# Reading a Minibinder's Interface with an S100-Type Protein

An aspartate sits among the oily side chains of our target site, a negative charge directly beside a phenylalanine. The target is an S100/CaBP-9k-type calcium binding subdomain-containing protein from Pseudocrenilabrinae.

Target sequence: MEPQMSKLEEAMEKVLDIFKQKCTRSQTMMKKDLKRTLRAELDNWLQNCKDKTKRDNILRELDENPHDCVNFDEFVYYVTRLMMCSHYYFQK

Starting minibinder, 86 residues: SETIERYKAELFDLAGDLAREAEAEGIPLTPEDLAVIDFVIFLLVLHQARLPTPEDQAEQHESTKRTVRKVVRELIEIQREQLAAQ

Predicted structure:
Amino acid sequence: MEPQMSKLEEAMEKVLDIFKQKCTRSQTMMKKDLKRTLRAELDNWLQNCKDKTKRDNILRELDENPHDCVNFDEFVYYVTRLMMCSHYYFQK
Amino acid sequence: SETIERYKAELFDLAGDLAREAEAEGIPLTPEDLAVIDFVIFLLVLHQARLPTPEDQAEQHESTKRTVRKVVRELIEIQREQLAAQ
């Protein structure tokens, strides 16, 4: 690592840090904890989402098996899906 | 590392194959969609690179390939729905 990270590198590290702070030693978290994390970290996007049905269906997937675990890749998948449906830049 | 660079290349090839298939079917992804794919791949590869052993990285890579496929297919489906609404 260079002594100073770029803004992009810092943003990616922060995404990793958010996941690591909430996961267990096995580097997973339960879906119920994922849902809580997504609501807390993406609150502004979720409040401004135009397609609230799609947003809610994505979040409801996490209620179906709330003690099942997800890894980092699955965390990124859910963040990406919510971003695409709720952020004005990506809402189609 | 050479392994991580190879994994990154494989993920971009996988995403590219899916994007080209969709375009051939009349569903071209937008530049914004491609930027999302790039960001996701770099982020997942960064996580792979932090795993302690090559064996852990290899196991994760199978999950990563499934996730990249799911992201690209989601983008294609969103685009298909947009085109059908026109």
């Amino acid at each position: 690592m260079e002594p100073q990270m770029s803004k992009l590198e810092e943003a990616m590290e922060k995404v990793l840090d958010i996941f690591k702070q909430k996961c267990t030693r096995s580097q997973t978290m339960m879906k119920k904890d994922l849902k809580r994390t997504l609501r807390a970290e993406l609150d502004n996007w979720l409040q401004n989402c135009k397609d609230k049905t799609k947003r809610d269906n994505i979040l409801r997937e996490l209620d179906e098996n709330p003690h099942d675990c997800v890894n980092f890749d699955e965390f990124v998948y859910y963040v990406t899906r919510l971003m695409m449906c709720s952020h004005y830049y990506f809402q189609k | 590392s050479e392994t991580i660079e190879r994994y990154k290349a494989e993920l971009f090839d996988l995403a590219g194959d899916l994007a080209r298939e969709a375009e051939a079917e009349g569903i071209p992804l937008t530049p914004e969609d491609l930027a999302v794919i790039d960001f996701v791949i770099f982020l997942l590869v960064l996580h792979q690179a932090r795993l302690p052993t090559p064996e852990d990285q290899a196991e994760q890579h199978e999950s990563t390939k499934r996730t990249v496929r799911k992201v690209v297919r989601e983008l294609i489906e969103i685009q298909r729905e947009q085109l059908a609404a026109q």

That aspartate is the target's Asp73, and the binder faces the site with helices 2 and 3. Every structure and binding effect here is computed, and none is measured. Each candidate makes an edit to the baseline, the best binder so far, and is compared with it.

## 1. Leu44Lys

Leu44, on binder helix 2, rests against the target's Phe72, Asp73 and Val76. What does Leu44Lys do to binding?

It severely impairs predicted binding, and no reliable arrangement of the complex emerges. Lysine might seem a partner for Asp73, but burying its charge beside two hydrophobic residues probably costs too much.

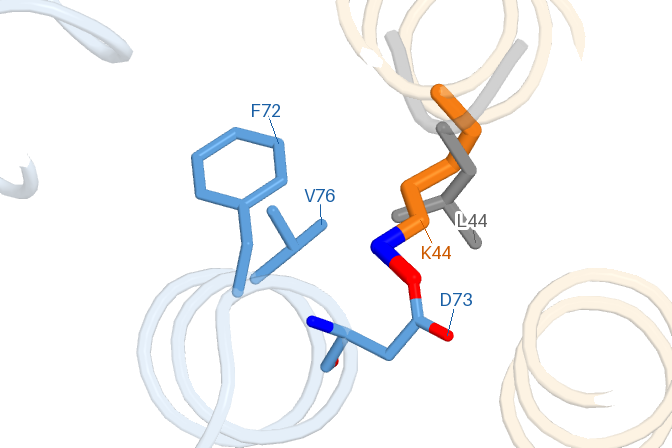
Leu44Lys, with the old side chain gray, the new one orange, and target Phe72, Asp73 and Val76 blue. These views use one predicted model apiece and draw its polar contacts as dashes; a bond that most other predictions lack is treated as absent in the text.

## 2. Leu43Phe

Next door, binder Leu43 nestles among target Met12, Val15, Phe72 and Val76. Does Leu43Phe help, hurt, or make no difference?

It is predicted to hurt. The binder can no longer be placed with confidence, which suggests that a rigid ring fits this hollow poorly.

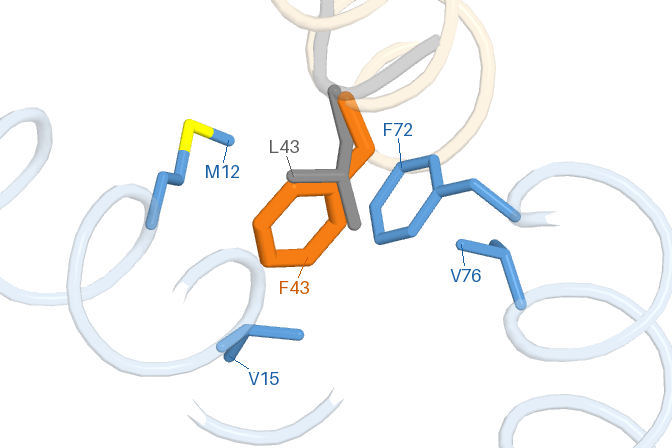
Leu43Phe among target Met12, Val15, Phe72 and Val76.

## 3. Leu44Ala

Return to binder Leu44 and its target partners Phe72, Asp73 and Val76. With Leu44Ala, is binding up, down, or flat?

Down, in the prediction, again without a trustworthy bound structure. Alanine brings no charge, so this position apparently needs hydrophobic bulk, which neither replacement supplies as leucine does.

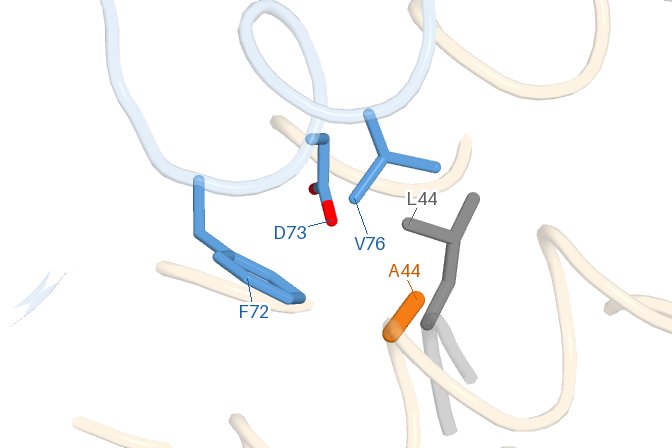
Leu44Ala beside target Phe72, Asp73 and Val76.

## 4. Gln60Ala

On binder helix 3, Gln60 hydrogen-bonds to target Asp73. Would you expect Gln60Ala to improve, impair, or maintain binding?

It likely maintains binding, by the computation, and the baseline stays. Alanine only grazes Asp73, and binder Glu74 loses its salt bridge to target Lys54. Binder Ser63, however, picks up a hydrogen bond to Asp73, which may compensate.

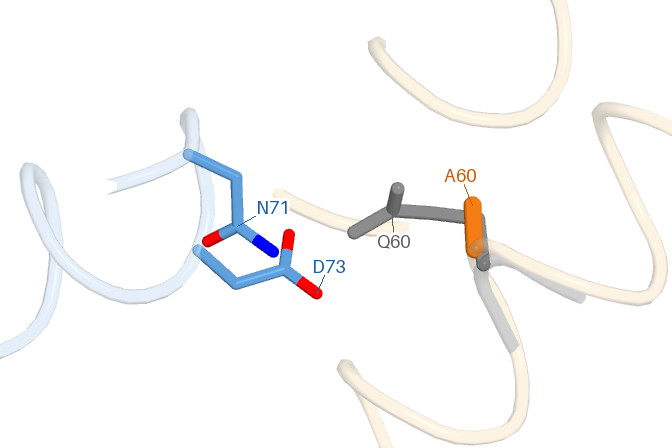
Gln60Ala near target Asn71 and Asp73.

## 5. Asp33Glu

Asp33, on binder helix 2, has no lasting contact with the target. How does Asp33Glu affect complex formation?

It is predicted to leave complex formation about the same. Glutamate finds no partner either and keeps the negative charge, so presumably little changes.

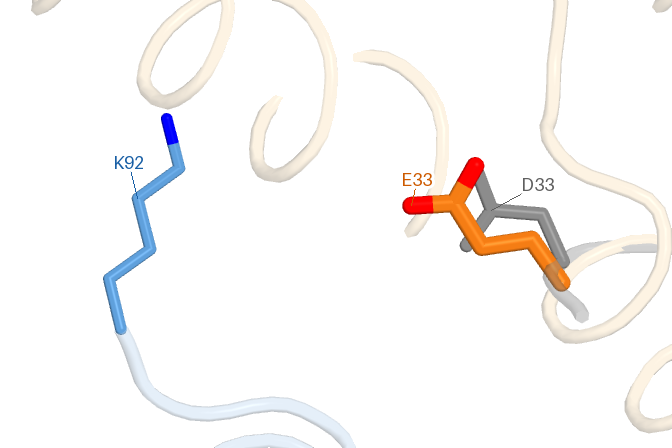
Asp33Glu with target Lys92.

## 6. Thr67Leu

Thr67, on binder helix 3, lies against target Asp73. What happens to binding with Thr67Leu?

Predicted binding is greatly impaired, and the binder's placement becomes uncertain. A larger, wholly nonpolar side chain may crowd the aspartate and deprive it of polar surroundings.

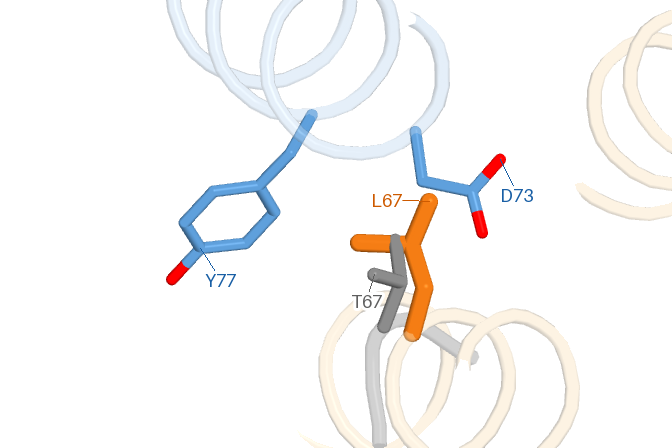
Thr67Leu beside target Asp73 and Tyr77.

## 7. Phe42Arg

Phe42, on binder helix 2, leans on target Met12. How would you rate Phe42Arg: helpful, harmful, or neutral?

Helpful, by a large predicted margin, and this candidate becomes the baseline. Arginine still leans on Met12, so the contacts do not explain the gain. Perhaps its carbon stem preserves the packing while its charged tip suits the surrounding water.

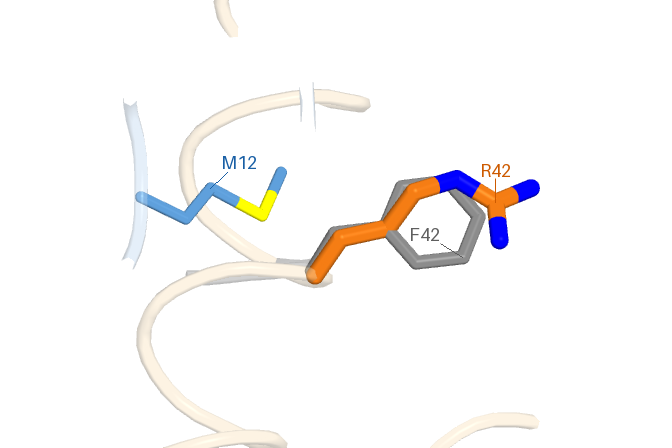
Phe42Arg next to target Met12.

## 8. Lys70Val

Lys70, on binder helix 3, lies against target Tyr77. Does Lys70Val send binding up or down, or leave it flat?

Sharply down, as modelled. Valine still touches Tyr77, but binder Ser63 loses its hydrogen bond to target Asn71. A short side chain branched near the backbone may unsettle the helix or its seating.

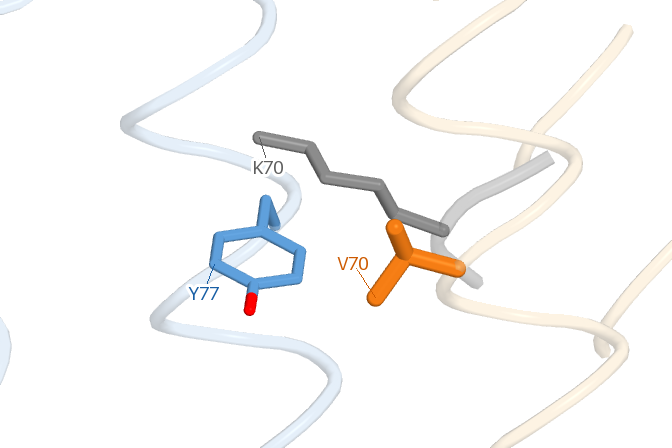
Lys70Val beside target Tyr77.

## 9. Arg50Asn

Arg50, on binder helix 2, forms a salt bridge with target Glu13 and touches target Leu16. Does Arg50Asn improve, impair, or maintain binding?

It is expected to impair it. Asparagine keeps the Leu16 contact and hydrogen-bonds to target Lys20. Binder Leu46 gains contact with target Met12 and Glu13, while binder Glu74 leaves target Met84. The new contacts apparently cannot repay the lost charge pair.

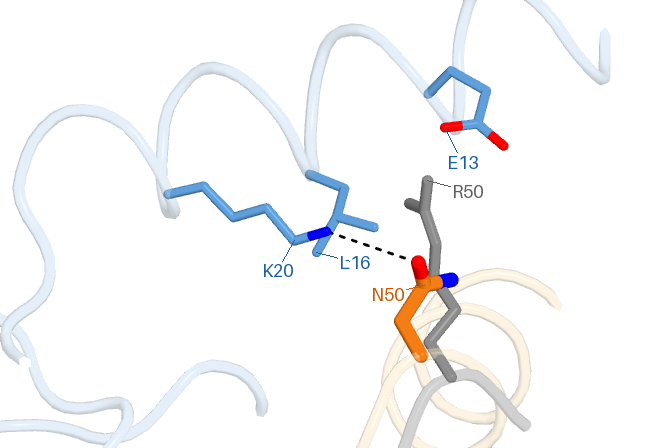
Arg50Asn with target Glu13, Leu16 and Lys20.

## 10. Lys70Thr

Consider binder Lys70 again, resting on target Tyr77. What do you predict for complex formation with Lys70Thr?

It is predicted to be strongly disfavoured. Threonine keeps the Tyr77 contact, but binder Glu74 slips off target Met84. Threonine is polar yet shaped like valine, so their short, branched form is the likelier problem.

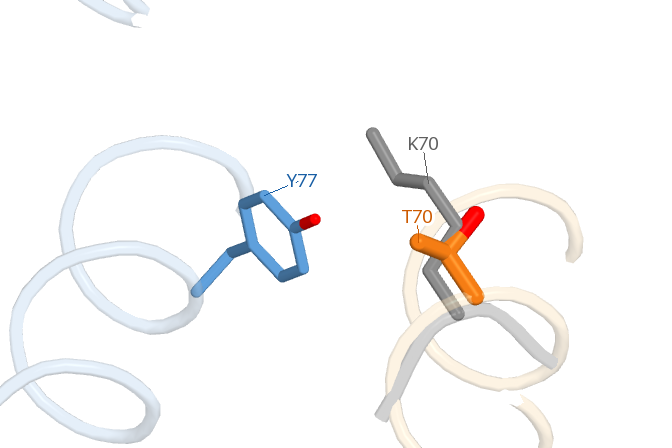
Lys70Thr beside target Tyr77.

## 11. Gln48Ile

Gln48, on binder helix 2, makes no consistent target contact. What does Gln48Ile do to binding?

It impairs modelled binding. Isoleucine does not engage the target either, yet binder Ser63 loses its hydrogen bond to target Asn71, and binder Thr64 its backbone hydrogen bond to target Asp73. The edit may act indirectly, shifting how the binder's helices sit together.

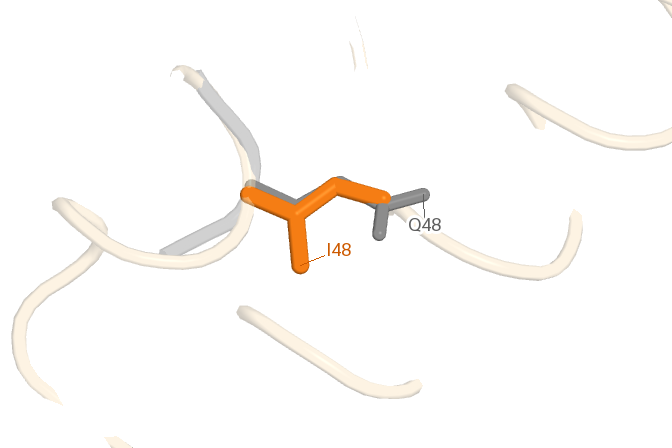
Gln48Ile, with no target residue close enough to draw.

## 12. Asp33Ser

In the present baseline, binder Asp33 just brushes target Phe90. Does Asp33Ser help, hurt, or neither?

It is predicted to help, and it joins Arg42 in the baseline. Serine also only brushes Phe90, but binder Glu32 now rests on that ring, and binder Ser63 hydrogen-bonds to target Asp73. Since glutamate made little difference on the earlier baseline, shedding charge or size may be what matters.

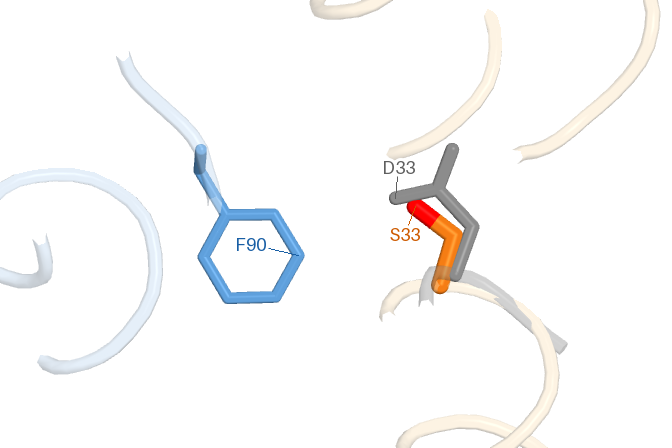
Asp33Ser near target Phe90.

## 13. Val36Leu

Val36, on binder helix 2, contacts target Met83 and Phe90. Up, down, or flat for Val36Leu?

Predicted binding goes up, and the edit is carried forward. Leucine keeps Phe90 but loses Met83, and binder Glu32 lets go of Phe90, so the contacts offer no clear explanation. Leucine favours helices more than valine does, which may steady this stretch.

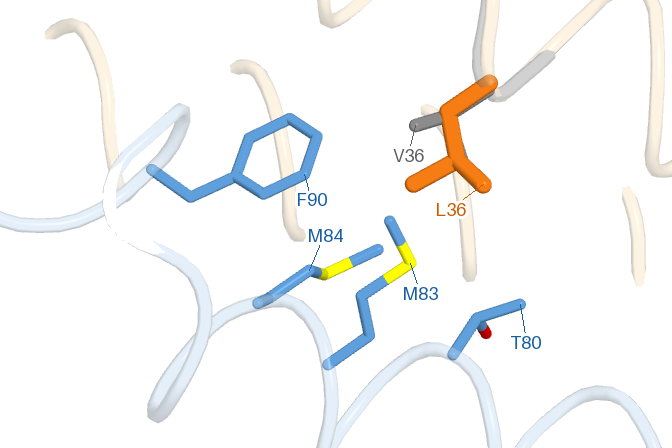
Val36Leu with target Thr80, Met83, Met84 and Phe90.

## 14. Lys70Glu

Binder Lys70 still sits against target Tyr77. Does reversing its charge with Lys70Glu improve, impair, or maintain binding?

It roughly maintains predicted binding, so lysine stays. Glutamate keeps the Tyr77 contact, binder Leu36 and Val71 reach target Thr80, and binder Glu74 loses a salt bridge with target Arg81. Set beside valine and threonine, this suggests that length and an unbranched base matter more here than the sign of the charge.

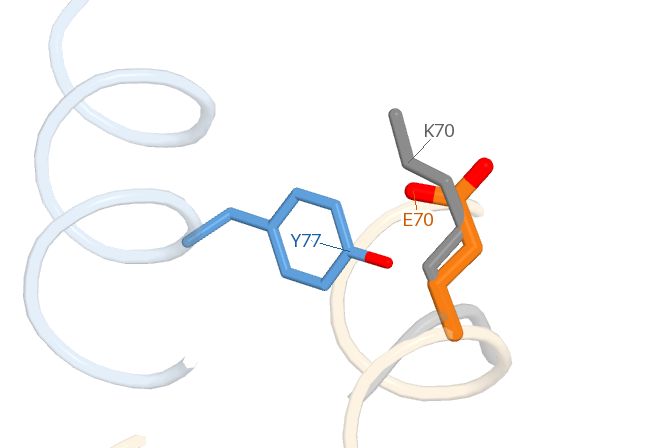
Lys70Glu beside target Tyr77.

## 15. Gln60Ala

Binder Gln60 hydrogen-bonds to target Asp73 in this baseline too. How does Gln60Ala affect complex formation in its new setting?

It is again predicted to leave complex formation essentially unaffected, and glutamine stays. Alanine scarcely reaches Asp73, while binder Leu36 and Val71 gain contact with target Thr80. The glutamine's hydrogen bond appears dispensable in both settings.

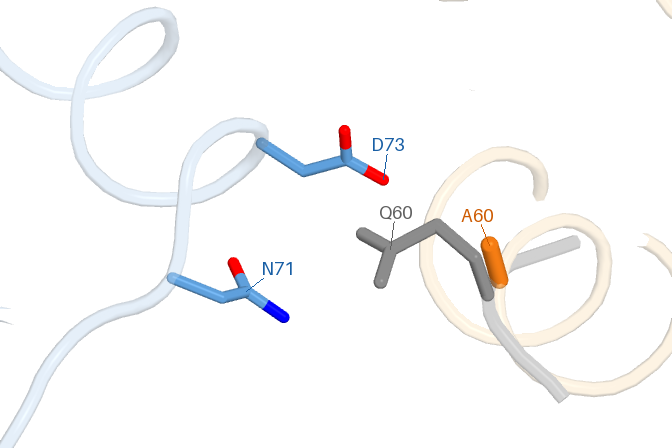
Gln60Ala with target Asn71 and Asp73.

## 16. Leu46Met

Leu46, on binder helix 2, touches target Leu16. What does Leu46Met do to binding?

It leaves computed binding about unchanged and is not kept. Methionine reaches target Met12 as well as Leu16, but the cost of ordering a more flexible side chain may cancel the benefit.

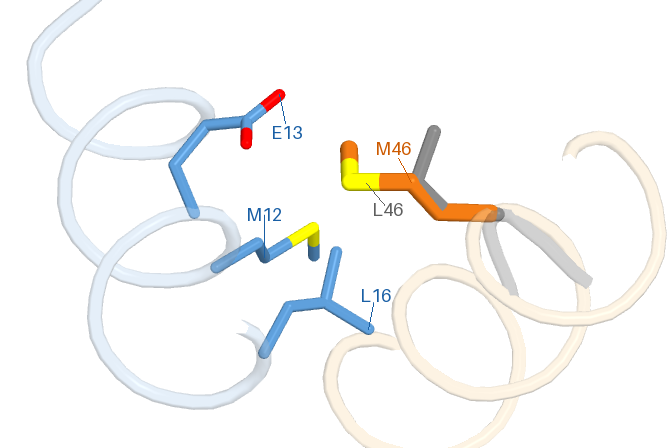
Leu46Met near target Met12, Glu13 and Leu16.

## 17. Glu81Val

Glu81, on binder helix 3, has no regular partner on the target. Is Glu81Val helpful, harmful, or neutral?

Neutral, in the prediction, and the baseline stands. Valine finds no partner either, so this position probably lies outside the working interface.

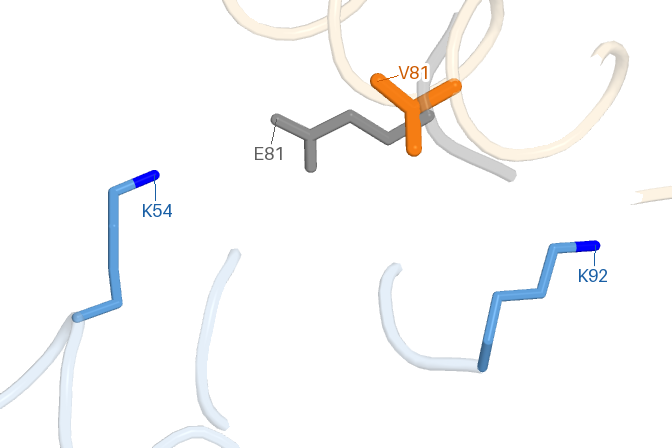
Glu81Val with target Lys54 and Lys92.

## What the target wants from a binder

The best design is candidate 13, carrying Asp33Ser/Val36Leu/Phe42Arg. It ranks far above the start, with a confidently predicted interface.

Its sequence: SETIERYKAELFDLAGDLAREAEAEGIPLTPESLALIDFVIRLLVLHQARLPTPEDQAEQHESTKRTVRKVVRELIEIQREQLAAQ

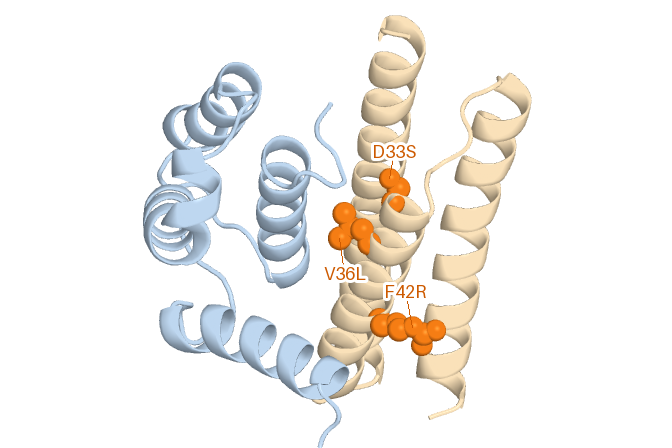
The final complex, target pale blue and binder pale orange, with the side chains of Asp33Ser/Val36Leu/Phe42Arg as orange spheres.

The predictions favour a hydrophobic centre on binder helix 2, where Leu43 and Leu44 together cover target Met12, Val15, Phe72 and Val76, flanked by binder Phe39, Val40 and His47. Along the same helix they prefer serine at 33, leucine at 36 and arginine at 42, with Arg50 paired to target Glu13. Position 46 accepts leucine or methionine.

On binder helix 3, they favour small, polar Thr67 against target Asp73, which binder Thr64 also holds by hydrogen bonding, while Gln60 can be spared. Position 70 suits a long side chain such as lysine or glutamate against target Tyr77. Farther along, binder Glu74 pairs with target Arg81, and binder Leu75 and Ile78 cover target Met84, though no candidate tests those positions.

The predictions argue against phenylalanine at binder position 43, lysine or alanine at 44, leucine at 67, giving up the salt bridge at 50, and side chains branched near the backbone at 70 or even at 48, which has no steady hold on the target.